Interviewer: What is the target, and where is the site?

Designer: It is an archaeal SlyX family protein. The site is mostly helical, spanning target Asn13 to Glu28 and Asn34 to Ile45, with Asp32 in the loop between.

Interviewer: The target sequence is MNQQEELMDSILNTDLEIIETVRSLQKENWNDENLKNQVTDLLKIHDETITKLRSLQSDDHGCDCGHDHS

The starting binder, a nanobody numbered sequentially along its chain, is QVQLVESGGGSVQAGGSLRLSCAASGRTDSIRRTAWFRQAPGKERENVAVILGGTGFTYYAESVKGRFTISRDNAKNTVYLQMNSLKPEDTAVYYCAASDRIGGSIIDPDDYNYWGQGTQVTVSS

In silico complex, binder last:
Amino acid sequence: MNQQEELMDSILNTDLEIIETVRSLQKENWNDENLKNQVTDLLKIHDETITKLRSLQSDDHGCDCGHDHS
Amino acid sequence: QVQLVESGGGSVQAGGSLRLSCAASGRTDSIRRTAWFRQAPGKERENVAVILGGTGFTYYAESVKGRFTISRDNAKNTVYLQMNSLKPEDTAVYYCAASDRIGGSIIDPDDYNYWGQGTQVTVSS
């Protein structure tokens, strides 16, 4: 599995965990500070993963125009 | 599919410590979260702690936060609950549970589809 596919799988799992944590918070009538903190921490992981995915989709640091050794 | 076996329960005086183990076997790569629940006599089963399979993040019920620690050893397919500063109100049967479900709640026992047999923890004053 290449790096982009690994990052896509990771963000899917992280986003599912975000939703599952939010559903738990909803069950607690939005009154659980530990679950709120967990959502915040999971969102940080999501944002970091998005940043990595964007760097792979950008050609700011490298050329993808066919100049390579192929 | 997945089998869970708890161990480490017992009797201890208030202020003491115990470590519970939950050994998983079978299709352990399908587990998305593992949790400890407990049930005291005459009470409903309640969530104690959760560890998320993807990120490894942990959740604790307010009544145990700062005293209990959930952890995972992937090489042994085992989840632990370190219980410190035990109180008589921690007396319960403790259950390990796991879920391979997508969606639902991490704290609702109805969203966990694999359960161990339970291990008794008794804390005397």

Designer: All structures and binding outcomes here are computational estimates, and none has been measured.

Interviewer: In the binder, CDR1 Arg33 forms a salt bridge with target Glu20, and the backbone of CDR2 Gly54 hydrogen-bonds to target Glu17. What does Arg33Tyr + Gly54Ala do to predicted affinity?

Designer: It raises it, making this the running best. Tyr33 rests against Glu20 and Ala54 keeps the backbone bond. Binder Arg32 gains contact with Glu20 and a hydrogen bond to target Asn13, while binder Tyr60 loses its bond to target Asn34. Arg32 may suffice to pair with Glu20, though neither substitution can be credited alone.

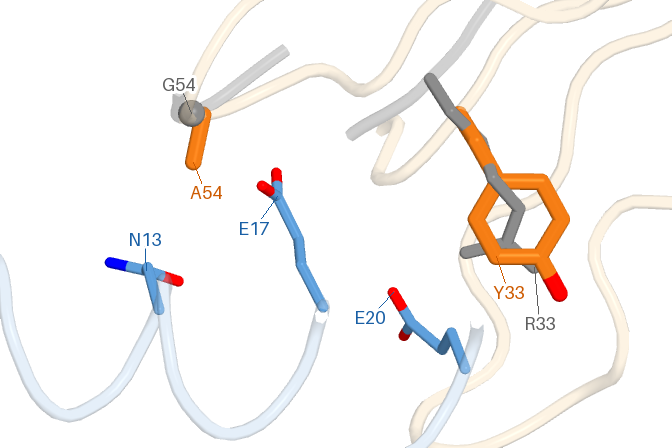
Arg33Tyr + Gly54Ala near target Asn13, Glu17 and Glu20, with old side chains gray, new ones orange and target residues blue. Throughout, dashed lines are the polar contacts of just the one model drawn; the text goes by what most predictions agree on, which may be fewer bonds.

Interviewer: Binder Gly104, in CDR3, only grazes target Glu20 and Arg23. Describe how Gly104Phe is expected to bind compared with the running best.

Designer: Far more weakly, with no reliable placement predicted. A rigid, nonpolar ring may suit these charged surroundings poorly.

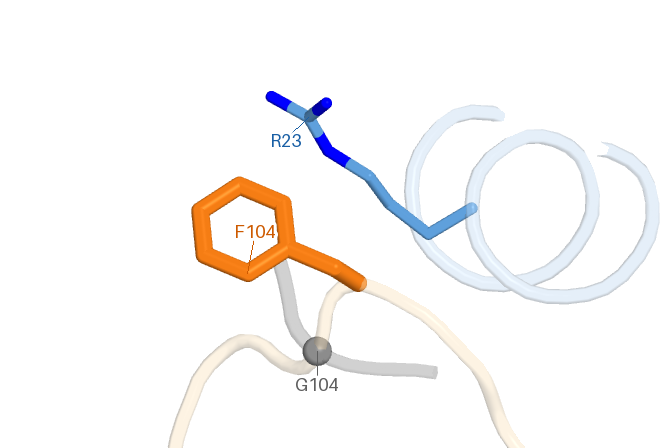
Gly104Phe near target Arg23, overlaid on the earlier design's pose.

Interviewer: Binder Arg32 touches target Asn13 and Leu16 and pairs with Glu20, while CDR2 Thr58 brushes target Gln38. Does Arg32Leu + Thr58Ile strengthen, weaken or preserve binding, by your estimate?

Designer: It weakens it greatly by this estimate, and the pose is uncertain. Leucine cannot form a salt bridge, which may matter, but Thr58Ile could contribute.

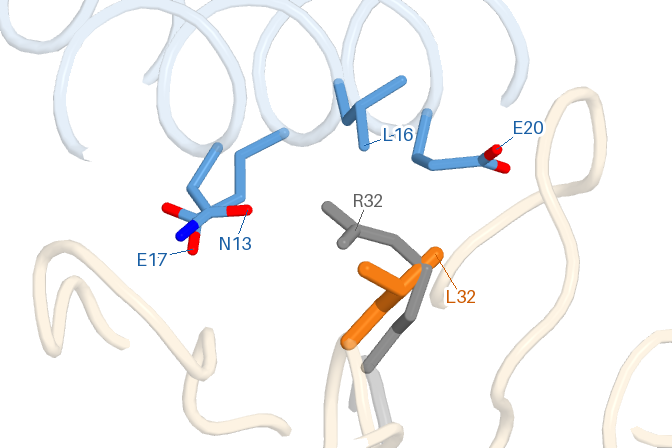
Arg32Leu beside target Asn13, Leu16, Glu17 and Glu20.

Interviewer: In CDR2, binder Leu52 lies against target Glu17, while Thr55 hydrogen-bonds to it and touches target Leu42. Is the binder predicted to be worse after Leu52Asp + Thr55Arg?

Designer: Yes, it is predicted to bind worse. Arg55 forms a salt bridge with Glu17, bonds to target Thr14 and meets Ile45, but Asp52 brings negative charge close to Glu17. Binder Tyr33 gains a bond to target Glu20, while Arg32 loses several contacts. Repulsion and those losses probably outweigh the gains.

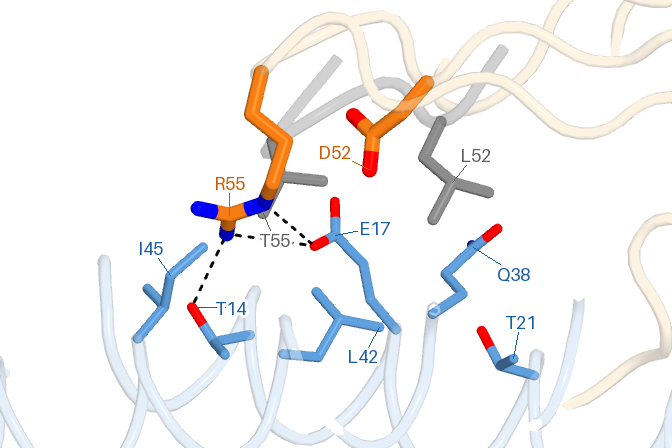
Leu52Asp + Thr55Arg among target Thr14, Glu17, Leu42 and Ile45.

Interviewer: Binder Phe57, in CDR2, covers target Gln38, Asp41, Leu42 and Ile45. What does Phe57Leu do to modelled affinity?

Designer: It raises it, and the substitution carries forward. Leu57 gives up Gln38 but keeps the rest, and binder Tyr60 regains its backbone bond to target Asn34. The smaller hydrophobic side chain may let the loop settle more comfortably.

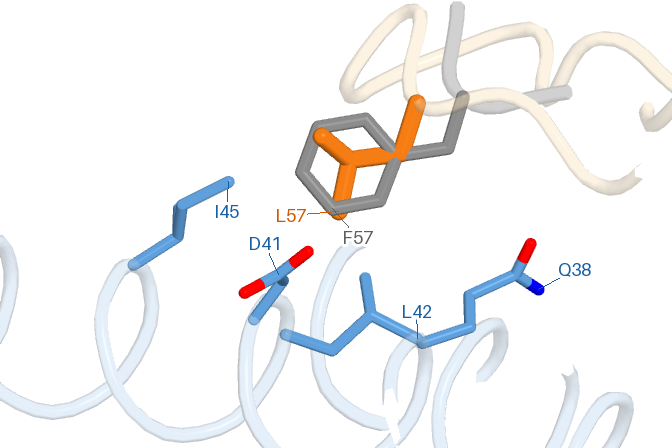
Phe57Leu against target Gln38, Asp41, Leu42 and Ile45.

Interviewer: Binder Tyr33 rests on target Glu20, and CDR3 Ser105 hydrogen-bonds to target Ser24. How should Tyr33Gly + Ser105Ala compare with the running best?

Designer: It is predicted to bind more weakly. Gly33 makes no lasting contact, while Ala105 lies against target Arg23, Ser24 and Lys27. Losing either the ring or the hydroxyl could be responsible.

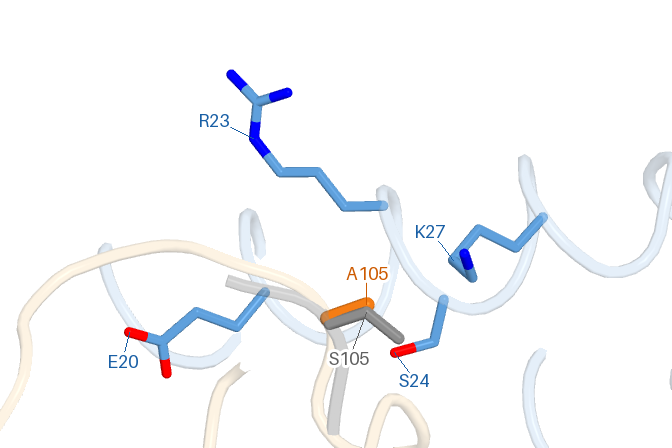
Ser105Ala near target Glu20, Arg23, Ser24 and Lys27.

Interviewer: Binder Thr55 bonds to target Glu17 and touches Leu42 and Ile45. CDR2 Tyr59 bonds to target Asp32 and lies along Asn34 and Leu35. What is your estimate for Thr55Ile + Tyr59Gly?

Designer: Binding weakens sharply by this estimate, and no dependable pose emerges. Each substitution removes a hydroxyl that bonds to an acidic residue, and glycine also removes the ring, so either could be costly.

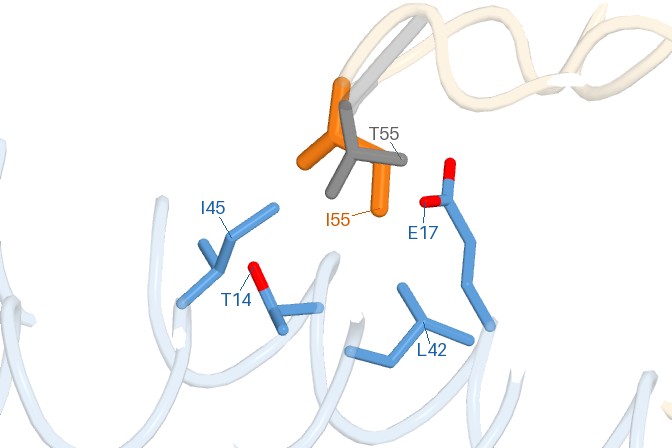
Thr55Ile near target Thr14, Glu17, Leu42 and Ile45, overlaid on the earlier design's pose.

Interviewer: Binder Tyr59 bonds to target Asp32, and Ser105 to target Ser24. Does Tyr59Val + Ser105Gln make a worse binder in the model?

Designer: Yes, much worse in the model, with its placement unresolved. Valine, like glycine, lacks tyrosine's reach and hydroxyl, which suggests Tyr59 matters, though neither design isolates it.

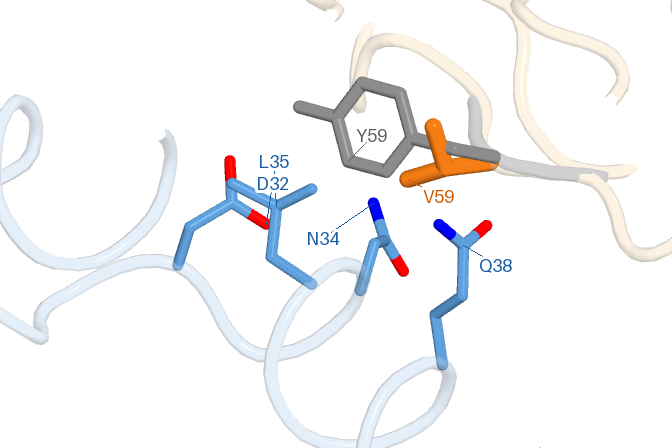
Tyr59Val near target Asp32, Asn34, Leu35 and Gln38.

Interviewer: In CDR3, binder Arg101 hardly meets target Glu20, and Gly104 skims Glu20 and Arg23. What does Arg101Val + Gly104Arg do to predicted affinity?

Designer: It raises it, so both join the running best. The new residues remain peripheral, but binder Asp111 gains a salt bridge with target Lys27, and Ser105 trades its bond to target Ser24 for simple contact. The benefit may come indirectly through loop shape. Size alone seems not to explain the phenylalanine result at 104.

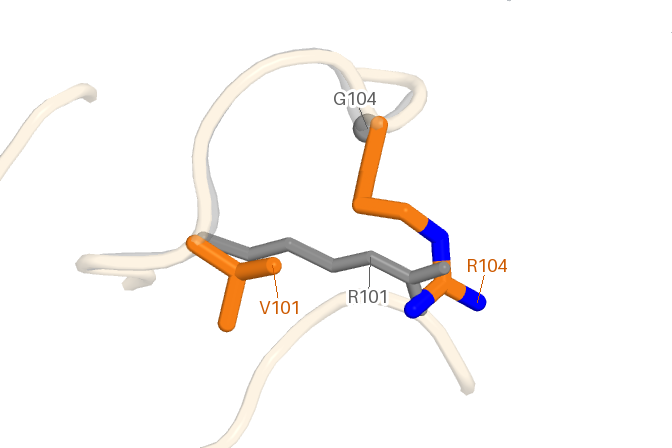
Arg101Val + Gly104Arg, with no target residue near enough to draw.

Interviewer: Binder Gly53, in CDR2, grazes target Glu17, and the CDR3 Gly103 backbone bonds to target Glu20. Describe the expected binding of Gly53Leu + Gly103Asn.

Designer: It is expected to be far weaker than the running best, without a trustworthy pose. Either glycine may allow a close approach or backbone turn that a side chain hinders.

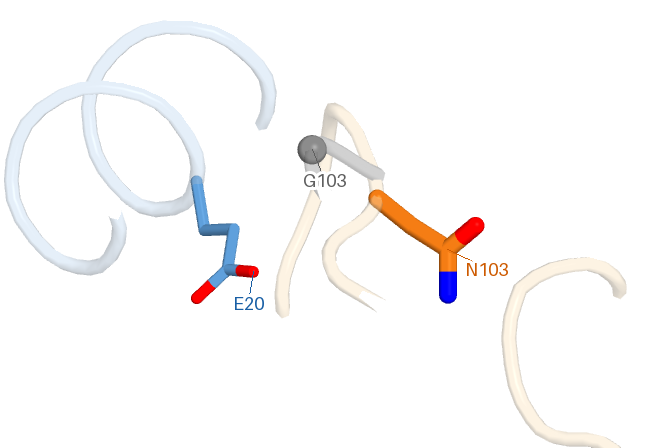
Gly103Asn near target Glu20, overlaid on the earlier design's pose.

Interviewer: Binder Asp108, in CDR3, forms a salt bridge with target Lys27. Would you estimate that Asp108Ser strengthens, weakens or preserves binding?

Designer: It weakens it, by this estimate. Ser108 still touches Lys27, but the salt bridge is gone, and binder Arg32 loses some contact with target Glu20. The lysine probably favors a negative partner here.

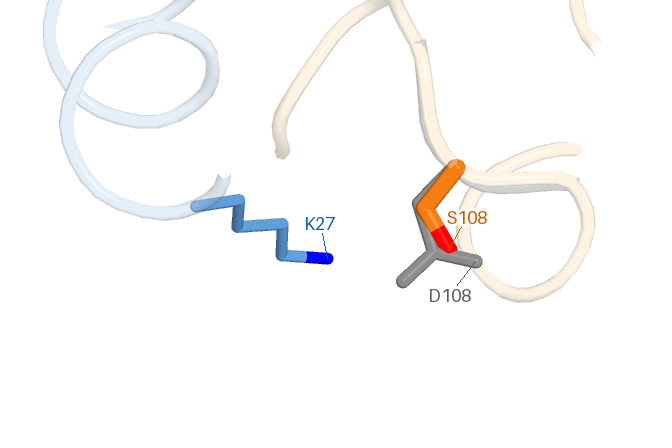
Asp108Ser beside target Lys27.

Interviewer: In CDR3, binder Ile102 sits against target Leu16, and Gly103 bonds to target Glu20. Is predicted binding worse after Ile102Gln + Gly103His?

Designer: Yes, the prediction is far worse. Gln102 still meets Leu16, His103 keeps the backbone bond and adds target Leu16 and Ile19, and binder Ser105 regains its hydrogen bond. However, binder Arg32 loses its bond to target Asn13 and some Glu20 contact. Crowding, or polar groups against leucine, may be the cause.

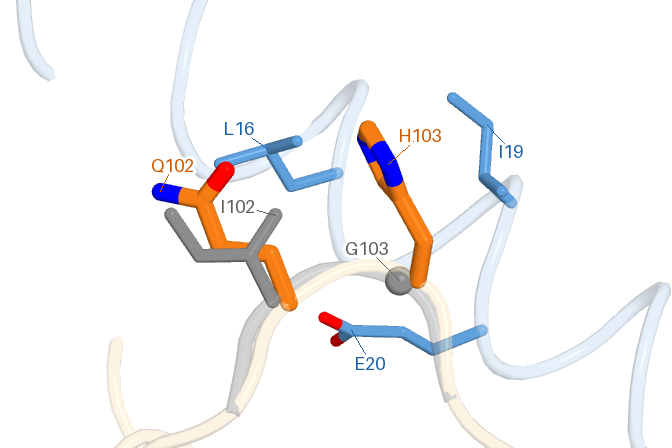
Ile102Gln + Gly103His near target Leu16, Ile19 and Glu20.

Interviewer: Binder Ile106, in CDR3, leans on target Glu20, and its backbone bonds to Ser24. What does Ile106Tyr do to computed affinity?

Designer: It reduces it greatly. Tyr106 touches both residues but loses the backbone bond, and binder Arg32, Leu52 and Tyr60 all lose contacts. A longer, more polar side chain may unsettle the wider interface.

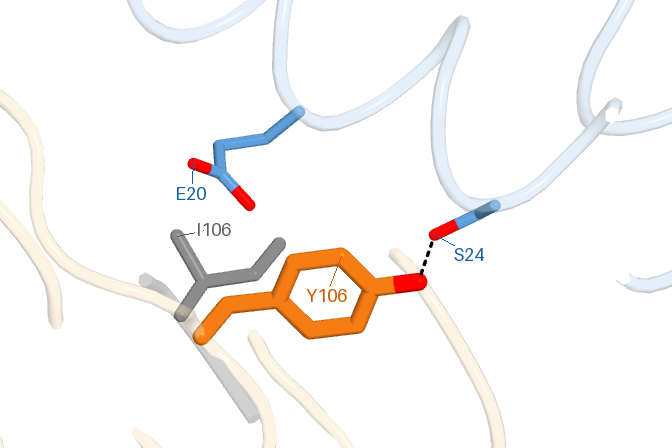
Ile106Tyr near target Glu20 and Ser24, with the old binder overlaid on the new pose.

Interviewer: Binder Leu57 contacts target Asp41, Leu42 and Ile45, while Ser105 lies against target Arg23, Ser24 and Lys27. How is Leu57Asn + Ser105Ala expected to compare with the running best?

Designer: It is predicted to bind far more weakly. Ala105 keeps serine's contacts, whereas Asn57 retains only Leu42, and binder Arg32 loses some contact with target Glu20. A polar amide on that hydrophobic patch is the likelier cause, though it is not isolated.

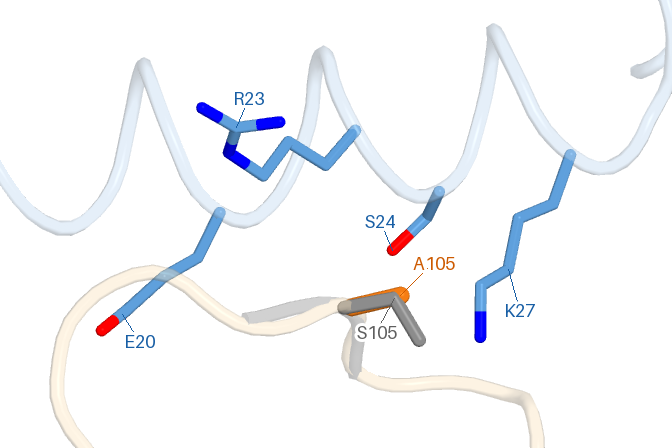
Ser105Ala beside target Glu20, Arg23, Ser24 and Lys27.

Interviewer: Binder Arg32 bonds to target Asn13, lies along Leu16 and pairs with Glu20. What is your best estimate for Arg32Thr?

Designer: Binding weakens greatly, by this estimate. Thr32 makes none of those contacts and merely brushes target Glu17. This single substitution suggests that arginine's length and charge matter, consistent with the leucine design.

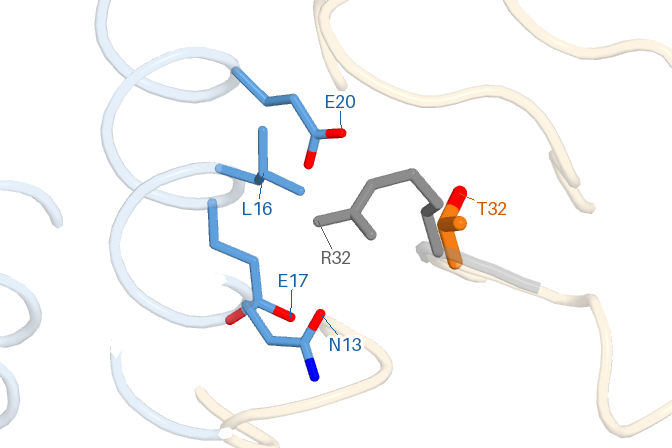
Arg32Thr near target Asn13, Leu16, Glu17 and Glu20.

Interviewer: Binder Arg32 and Ile106 both contact target Glu20. Does the model give a worse binder after Arg32Phe + Ile106Gln?

Designer: Yes, far worse in the model, which finds no convincing pose. Phenylalanine cannot replace the salt bridge, but the glutamine may also be responsible.

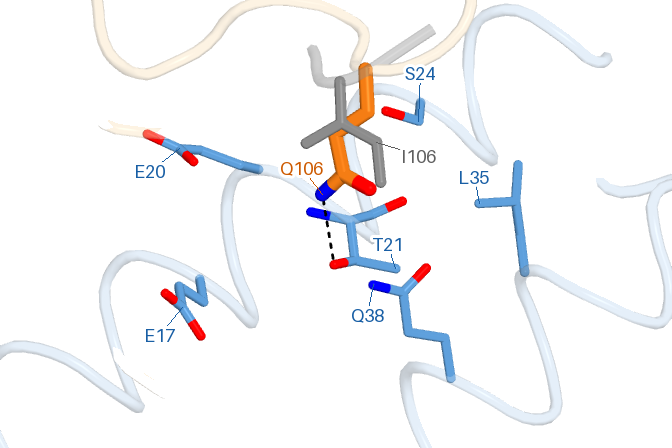
Ile106Gln among target Glu17, Glu20, Thr21, Ser24, Leu35 and Gln38.

Interviewer: Then what does Ile106Gln alone do to predicted affinity, where isoleucine meets target Glu20 and Ser24?

Designer: It reduces it sharply. Gln106 keeps those contacts and adds hydrogen bonds to target Thr21 and Ser24, while binder Thr55 loses touch with target Thr14. The contacts don't explain so large a drop. Alongside the tyrosine result, it suggests a need for a compact, nonpolar side chain.

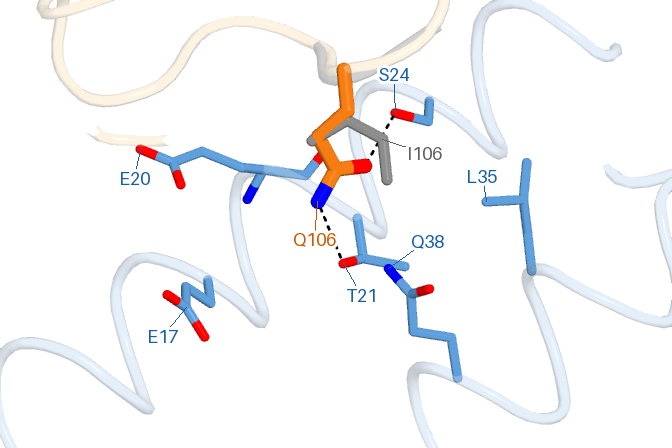
Ile106Gln near target Glu20, Thr21 and Ser24.

Interviewer: Binder Gly53 skims target Glu17, and Ser105 rests against target Arg23, Ser24 and Lys27. Describe the expected binding of Gly53Tyr + Ser105Phe.

Designer: It is expected to be much weaker than the running best, and its position is uncertain. Either ring may be too bulky for the space available.

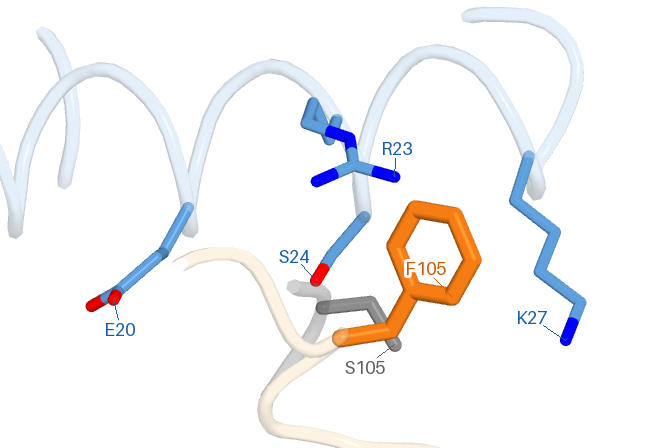
Ser105Phe near target Glu20, Arg23, Ser24 and Lys27.

Interviewer: Binder Ile107, in CDR3, nestles against target Ser24, Glu28 and Leu35. By your estimate, does Ile107His strengthen, weaken or preserve binding?

Designer: It weakens it greatly by this estimate, leaving no credible pose. A flat, polar ring probably fits beside Leu35 less well than a branched hydrocarbon does.

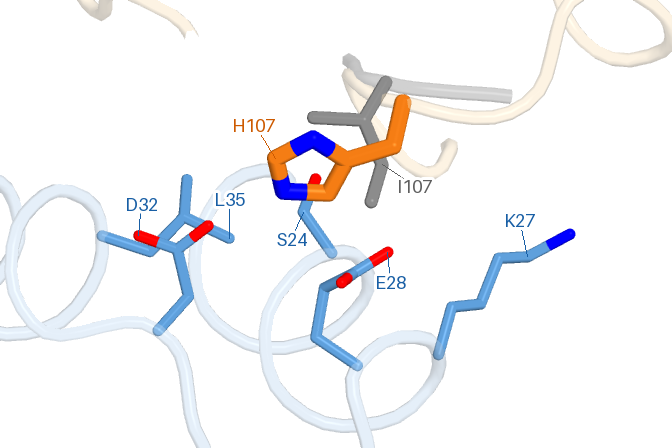
Ile107His near target Ser24, Lys27, Glu28, Asp32 and Leu35, overlaid on the earlier design's pose.

Interviewer: Which design is best overall?

Designer: The one carrying Arg33Tyr + Gly54Ala + Phe57Leu + Arg101Val + Gly104Arg. It is predicted to bind far better than the start, with moderate confidence in its interface.

Its sequence is QVQLVESGGGSVQAGGSLRLSCAASGRTDSIRYTAWFRQAPGKERENVAVILGATGLTYYAESVKGRFTISRDNAKNTVYLQMNSLKPEDTAVYYCAASDVIGRSIIDPDDYNYWGQGTQVTVSS

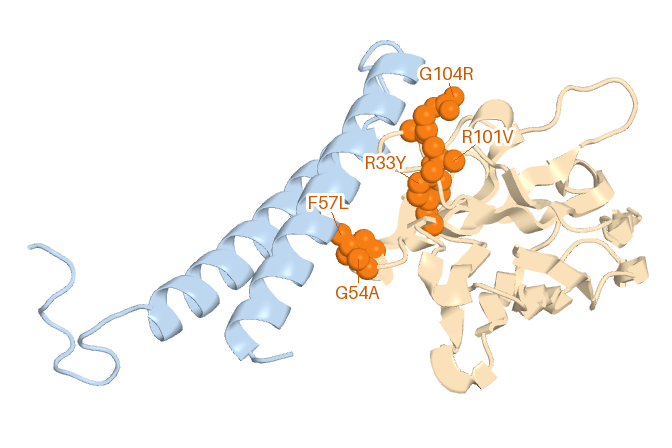
The whole final complex, with the target pale blue, the binder pale orange and side chains that differ from the start as orange spheres.

Interviewer: What does this target want from a binder?

Designer: The predictions favor complementary charges, with binder Arg32 at target Glu20 and binder Asp108, joined by Asp111, at target Lys27. They also favor aliphatic side chains on the helices: binder Leu57 against target Leu42 and Ile45, Ile106 by Glu20 and Ser24, and Ile107 against Leu35.

Evidence from paired substitutions is less certain. It supports keeping binder Thr55 and Tyr59 as hydrogen-bond donors to target Glu17 and Asp32, Tyr33 against Glu20, and Ile102 against Leu16. It also supports glycine at binder positions 53 and 103 and a small residue at 105.

The predictions argue against negative charge beside target Glu17, phenylalanine at binder position 104, and polar replacements for those aliphatic residues, even when they add hydrogen bonds.